The target is a DUF1871 family protein from Paenibacillus.

Target sequence: MGEHPSTSQIAILKQKYTELYPQAEALVNAWDPVGLIGGGAPPDEYDCITVQLLELLDQGKNAAEIYQFILQELYDHFGMGLNTVKEENLGPYIRKHKDFSSAIVHWYEELNLTVDLD

Starting binder sequence: HSRAERKKVYIAAFKRLRKRYLSRLEYIREERGEKAAEEYEKFWKRFKKDYAKQFGLTEAELDQ

Modelled complex:
């Protein structure tokens, strides 16, 4: 399950999640796990991660499952992981990504409860 | 994992990042114009330098 969606698949997923994508993008960019946005990347730089997160949330994945996904993505794409991060940075690394995983699941669950009025 | 093994992971990941960067650069140039593409190139050069420093690599090692 480490395959990345192609450029065309990302466009399809953005269209599938048209109403949610801007909010998910804002959460991912605030999280900015490797400093790409802070370093000057355009706001859609994390689009591959964002659409995959929306797919997992739509599948009902919980915070622990989201956390495992983002750990794998950071390792596969940036070489960052529990066994490659400096030991003094490990606690903050784990806390940051667990907190994000909980926040995005909470956001999705709260939004689904209020949006599911149709 | 040893330092040499971690370096191989970083280099492999960077090769995938560069492939994505080249694809995104073309998309940005086509959709947003040459000035946006130039800004994205500046971001990439900064990112590459920071990636090398963060993981104890030279930029030459990343160009493999």
């Amino acid at each position: 399950m480490g395959e990345h969606p192609s450029t065309s698949q990302i466009a399809i997923l953005k269209q599938k999640y048209t109403e949610l994508y801007p909010q998910a993008e804002a959460l991912v960019n605030a999280w900015d796990p490797v400093g790409l946005i802070g370093g000057g990347a355009p706001p859609d730089e994390y689009d591959c991660i964002t659409v995959q997160l929306l797919e997992l949330l739509d599948q009902g994945k919980n915070a622990a499952e989201i956390y495992q996904f983002i750990l794998q993505e950071l390792y596969d794409h940036f070489g960052m992981g529990l066994n490659t991060v400096k030991e003094e940075n490990l606690g903050p690394y784990i806390r940051k990504h667990k907190d994000f995983s909980s926040a995005i699941v909470h956001w999705y669950e709260e939004l689904n409860l209020t949006v599911d009025l149709d | 994992h040893s330092r040499a093994e971690r370096k191989k992971v970083y280099i492999a990941a960077f090769k995938r990042l560069r492939k994505r960067y080249l694809s995104r650069l073309e998309y940005i140039r086509e959709e947003r114009g040459e000035k946006a593409a130039e800004e994205y190139e500046k971001f990439w050069k900064r990112f590459k330098k920071d990636y090398a420093k963060q993981f104890g690599l030279t930029e030459a090692e990343l160009d493999q």

All structures and changes in binding described here are computed predictions, and none has been checked by measurement.

## Design 1: R32Y

R32Y, in the binder's first helix, makes predicted binding far weaker than in the starting design, which is the incumbent (the best so far). Arg32 forms a salt bridge with target Asp44, whereas the variant cannot be placed reliably on the target. Losing the charge pair is the likely cause.

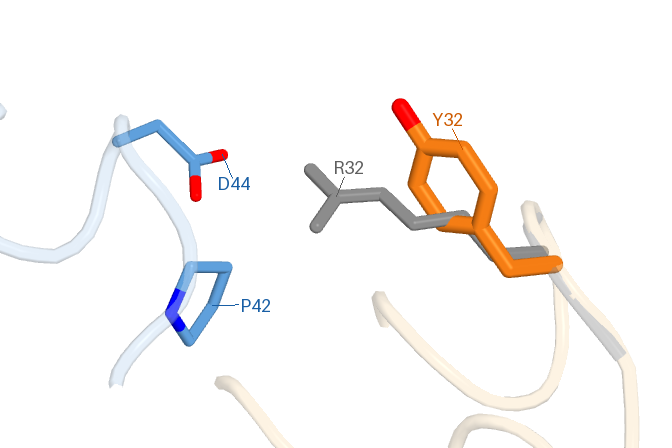
R32Y overlaid on the incumbent's pose near target Pro42 and Asp44, with the old side chain gray, the new one orange and target residues blue. In every panel, a dashed line is a polar contact in that particular model; the text counts only contacts that most of the models share.

## Design 2: F43L

With F43L, in the second helix, predicted binding is much weaker. Phe43 rests against target Leu36, Gly40 and Ala41, and the leucine variant yields no dependable complex. A broad ring probably covers these small residues better than a branched side chain can.

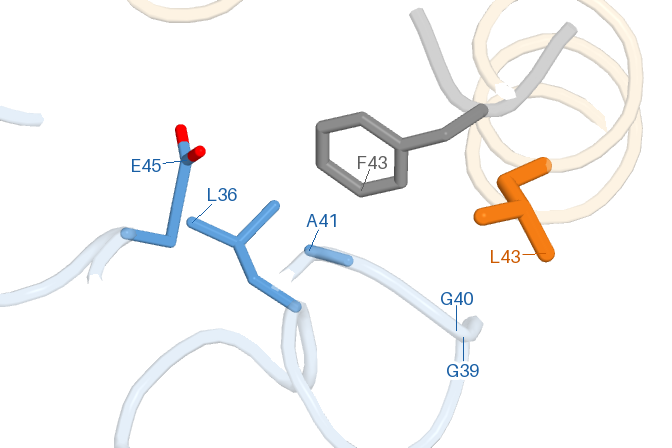
F43L beside target Leu36, Gly39, Gly40 and Ala41.

## Design 3: I28V and Y40S

Pairing I28V in the first helix with Y40S in the second greatly weakens predicted binding. Ile28 only grazes target Pro42, while Tyr40 lies against target Pro42 and Glu45 and hydrogen-bonds to the latter. The variant's placement is uncertain. Tyrosine seems the greater loss, but this design cannot separate the substitutions.

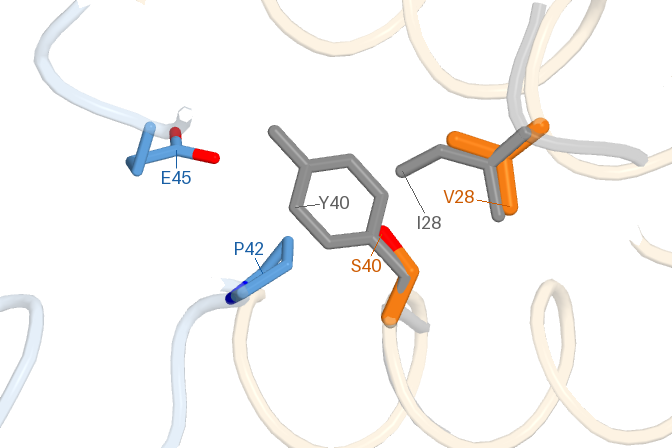
Y40S and I28V on the incumbent's pose, near target Pro42 and Glu45.

## Design 4: R20K

Predicted binding is far weaker after R20K in the first helix. Arg20 forms salt bridges with target Glu45 and Asp47 and a hydrogen bond to the Glu45 backbone. Lysine keeps the charge yet gives no convincing complex, suggesting that shape and hydrogen-bond geometry matter more here than charge alone.

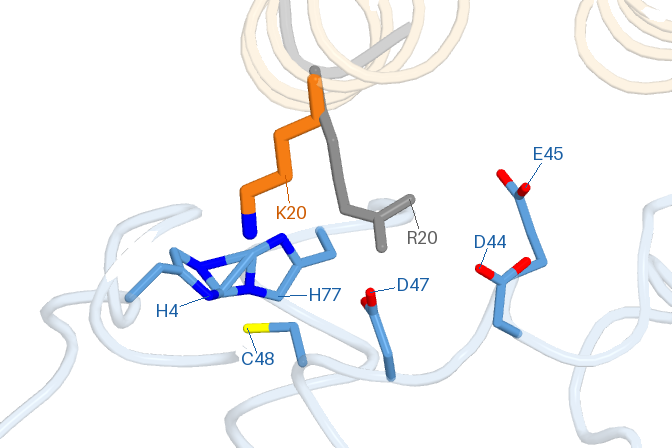
R20K on the incumbent's pose, near target Asp44, Glu45, Asp47 and His77.

## Design 5: Y40I

Y40I leaves predicted binding much weaker, and the new contacts cannot be established. Isoleucine is hydrophobic, but it lacks both the flat ring that meets target Pro42 and the hydroxyl that can bond to target Glu45. Either loss could be responsible.

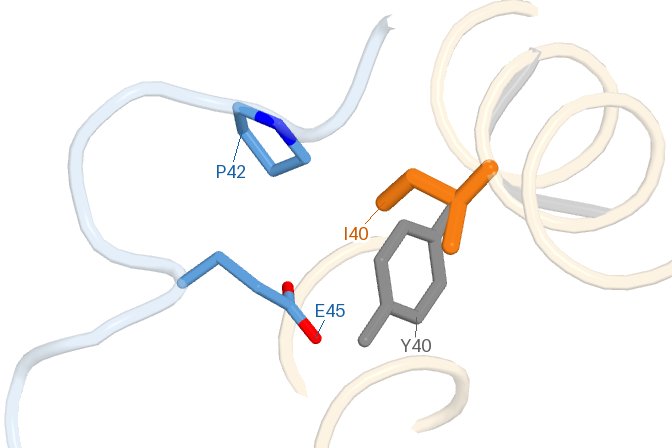
Y40I on the incumbent's pose, beside target Pro42 and Glu45.

## Design 6: R6L and F43Y

Together, R6L and F43Y give weaker predicted binding. Arg6, early in the first helix, contacts target Thr84, and Phe43 covers the patch around target Leu36. An added hydroxyl may suit that largely nonpolar patch poorly, but the modelled complex is unreliable and neither substitution can be singled out.

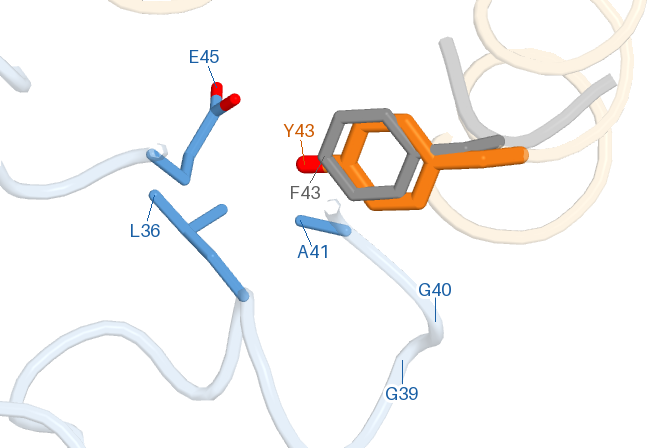
F43Y beside target Leu36, Gly39, Gly40 and Ala41.

## Design 7: R16E

The first-helix substitution R16E sharply weakens predicted binding. Arg16 donates a hydrogen bond to the backbone of target Asp76, while the variant finds no clear binding position. Glutamate brings a negative charge toward an acidic surface, so repulsion is a plausible explanation.

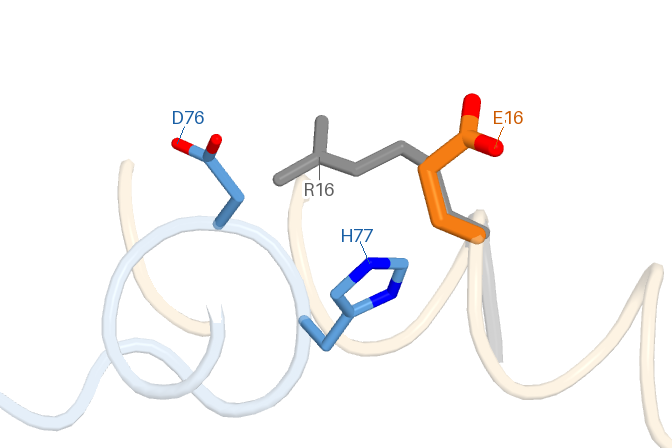
R16E on the incumbent's pose, near target Asp76 and His77.

## Design 8: R24N and F43R

When R24N and F43R are combined, predicted binding is far weaker and the binder's placement is unresolved. From the first helix, Arg24 forms salt bridges with target Asp44, Glu45 and Asp47, which neutral asparagine cannot do. F43R meanwhile puts a charge where a ring meets target Leu36. Both may contribute.

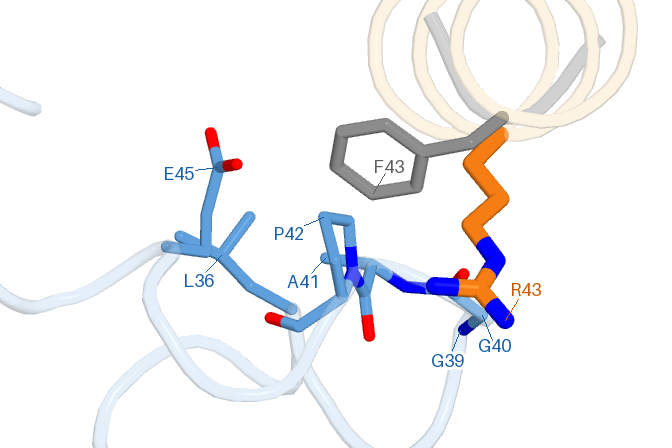
F43R on the incumbent's pose, near target Leu36, Gly40, Ala41 and Glu45.

## Design 9: Y40N

Y40N results in much weaker predicted binding, with no trustworthy model of the complex. Asparagine can form hydrogen bonds, but is probably too short to cover target Pro42 and reach target Glu45. Taken with Y40I, this suggests that the site needs tyrosine's combination of ring and polar tip.

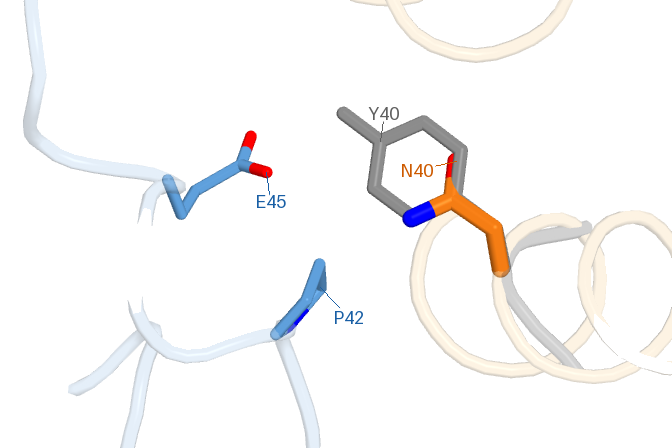
Y40N on the incumbent's pose, beside target Pro42 and Glu45.

## Design 10: R16Y

Predicted binding is essentially unchanged by R16Y. The hydrogen bond to the target's Asp76 backbone gives way to packing against its His77. Binder Ala13 also gains contact with target His77, and binder Phe43 with target Gly39. These gains may offset the loss, so a positive charge appears dispensable here. The starting design remains the incumbent.

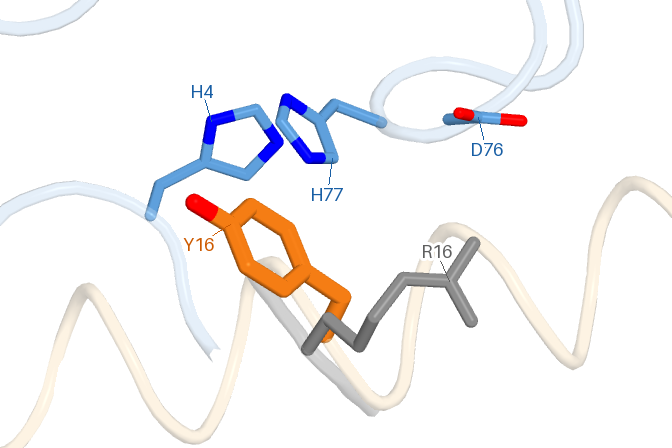
R16Y near target His4, Asp76 and His77.

## Design 11: R16K

With R16K, predicted binding is far stronger. Lys16 hydrogen-bonds to the backbone of target Tyr75 instead of Asp76 and lies against target Gly79. Nearby, binder Ala13 shifts from target Phe78 to Gly79, and binder Leu17 from target His77 to Val34. Binder Arg20 gains target Phe78, while binder Val9 leaves target Tyr75.

Lysine's compact amino group may let the first helix settle more favorably against this stretch of backbone, which would explain why several contacts move at once. This design becomes the incumbent.

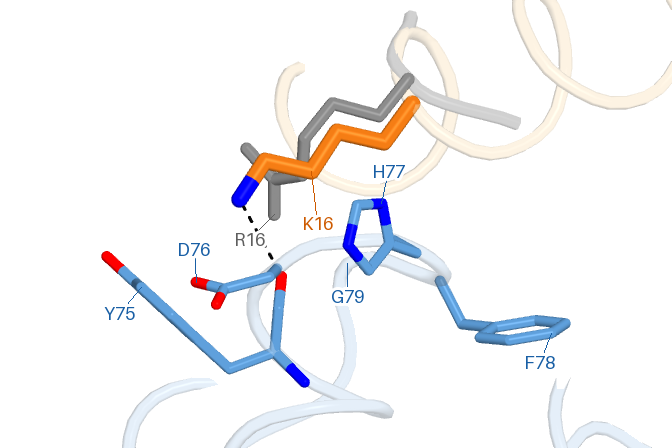
R16K, with the previous binder laid onto the new pose, beside target Tyr75 through Gly79.

## Design 12: F47Y

Adding F47Y in the second helix leaves predicted binding about the same. Tyr47 keeps the ring's contact with target Leu36 and adds a hydrogen bond to the backbone of target Val34, but binder Leu17 loses touch with Val34. The new bond may only repay that loss and the cost of taking a hydroxyl out of water. Phe47 is retained.

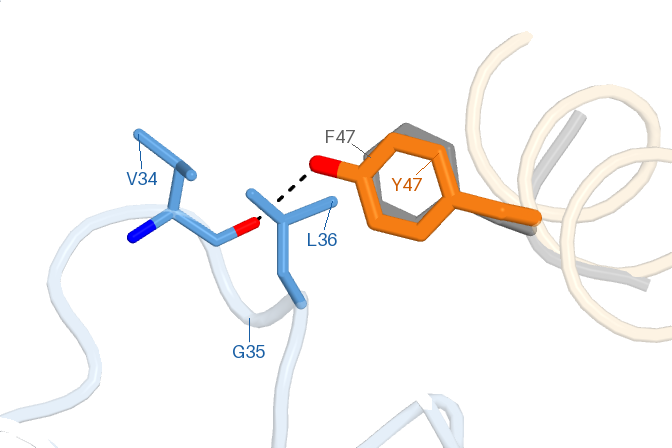
F47Y beside target Val34, Gly35 and Leu36.

## Design 13: V9I and R20H

Two first-helix substitutions, V9I and R20H, together strengthen predicted binding. Val9 sits against target Asn83 and Thr84, which Ile9 only brushes. His20 gives up arginine's salt bridge and backbone bond to target Glu45, but hydrogen-bonds to target Glu45 and His77 and nestles against His77 and Phe78. Binder Leu17 loses target Val34.

An imidazole ring plausibly suits a site that is both polar and aromatic, although neither substitution is tested alone. Both pass into the new incumbent.

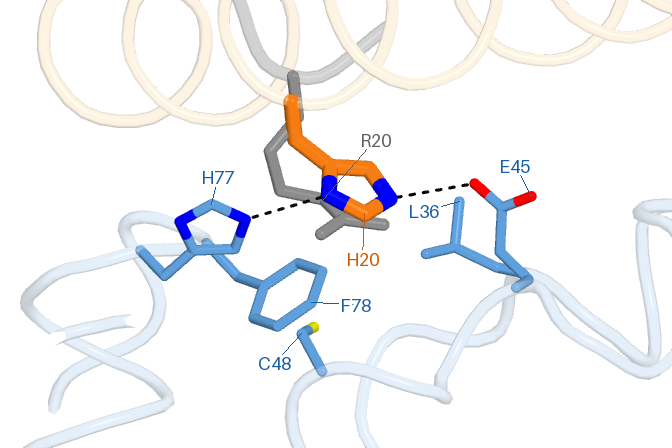
R20H among target Leu36, Glu45, Cys48, His77 and Phe78.

## Design 14: Y51F

Predicted binding is stronger with Y51F in the second helix. Tyr51 bonds to the backbone of target Phe78 in the starting design, but has no consistent partner in the incumbent. Phe51 makes only glancing contact with target Met80, while binder Leu17 and Phe55 both gain packing against it. Removing an unused hydroxyl may let these nonpolar residues gather around the methionine. The substitution is carried forward.

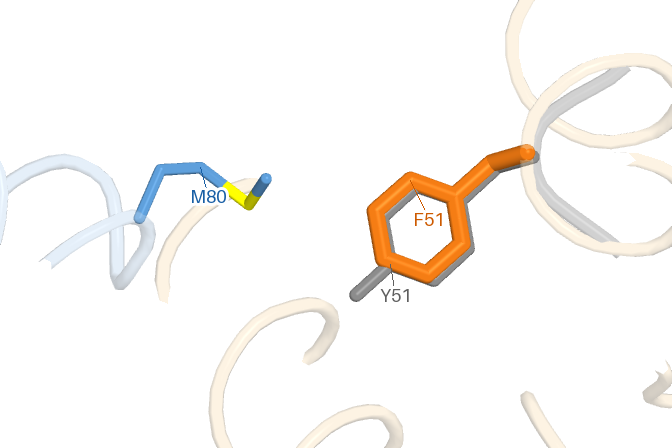
Y51F beside target Met80.

## Design 15: L17P

L17P, within the first helix, weakens predicted binding. Leu17 touches target Phe78 and Met80, and proline keeps only Phe78. Binder Lys16 loses its bond to target Tyr75, and binder Ile9 and Phe55 lose target Asn83 and Met80, respectively. New contacts elsewhere with target Phe78 and Val34 apparently do not compensate. Lacking a backbone amide hydrogen, proline probably distorts the helix.

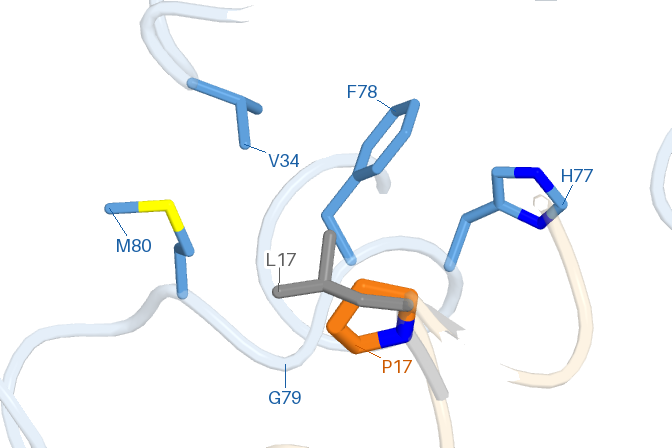
L17P near target Val34, Phe78 and Met80.

## Design 16: H20S

After H20S, predicted binding is far weaker and no credible bound arrangement emerges. Serine is presumably too small to link target Glu45 and His77 or to lean against target Phe78 as histidine does. The incumbent keeps His20.

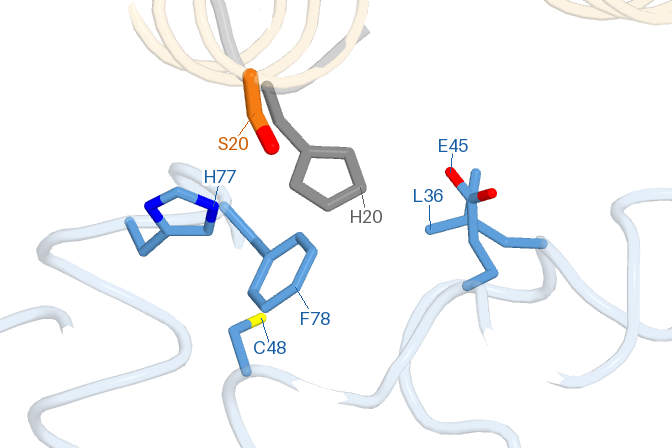
H20S on the incumbent's pose, near target Glu45, His77 and Phe78.

## Design 17: L17F

L17F makes no clear difference to predicted binding. The larger ring keeps target Phe78 and Met80 and also reaches Val34 and Leu36. Binder Lys16 moves its backbone bond from target Tyr75 to Asp76 and gains target His77 and Phe78, while binder Ile9 and Phe55 lose target Asn83 and Met80, respectively. Gains and losses seem to cancel, and the incumbent stands.

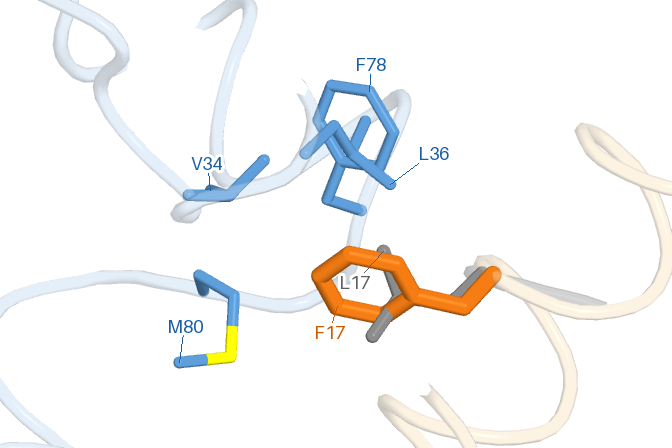
L17F among target Val34, Leu36, Phe78 and Met80.

## What the target favors

The best of the series is design 14, which carries V9I, R16K, R20H and Y51F. Its predicted binding is far stronger than that of the starting design, and its interface is modelled with confidence.

Final binder sequence: HSRAERKKIYIAAFKKLRKHYLSRLEYIREERGEKAAEEYEKFWKRFKKDFAKQFGLTEAELDQ

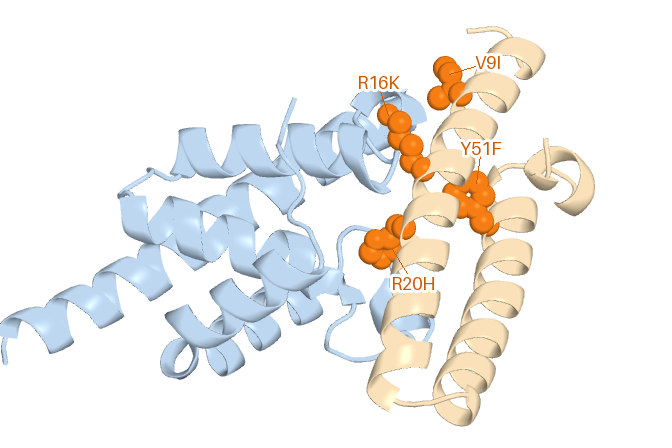
The final complex, with the target pale blue, the binder pale orange and side chains that differ from the start shown as orange spheres.

The predictions favor arginines at binder positions 24 and 32, facing the acidic patch around target Asp44. Alongside them, binder Tyr40 supplies a ring and a hydrogen bond for target Pro42 and Glu45, and binder Phe43 supplies a nonpolar face for target Leu36 and the neighboring glycines.

Along target Tyr75 to Met80, the models prefer lysine at binder position 16 to bond with the backbone. Histidine at 20, tested together with isoleucine at 9, links this region to the acidic patch. Leucine or phenylalanine serves at 17, and phenylalanine or tyrosine at 47. Near target Met80 and binder Phe55, phenylalanine is favored over tyrosine at 51.

The predictions argue against glutamate at binder position 16, proline at 17, lysine or serine at 20, loss of the charge at 32, and loss of the rings at 40 and 43. Chemical similarity alone is a poor guide: exchanging arginine for lysine makes predicted binding far stronger at position 16 and far weaker one helical turn away.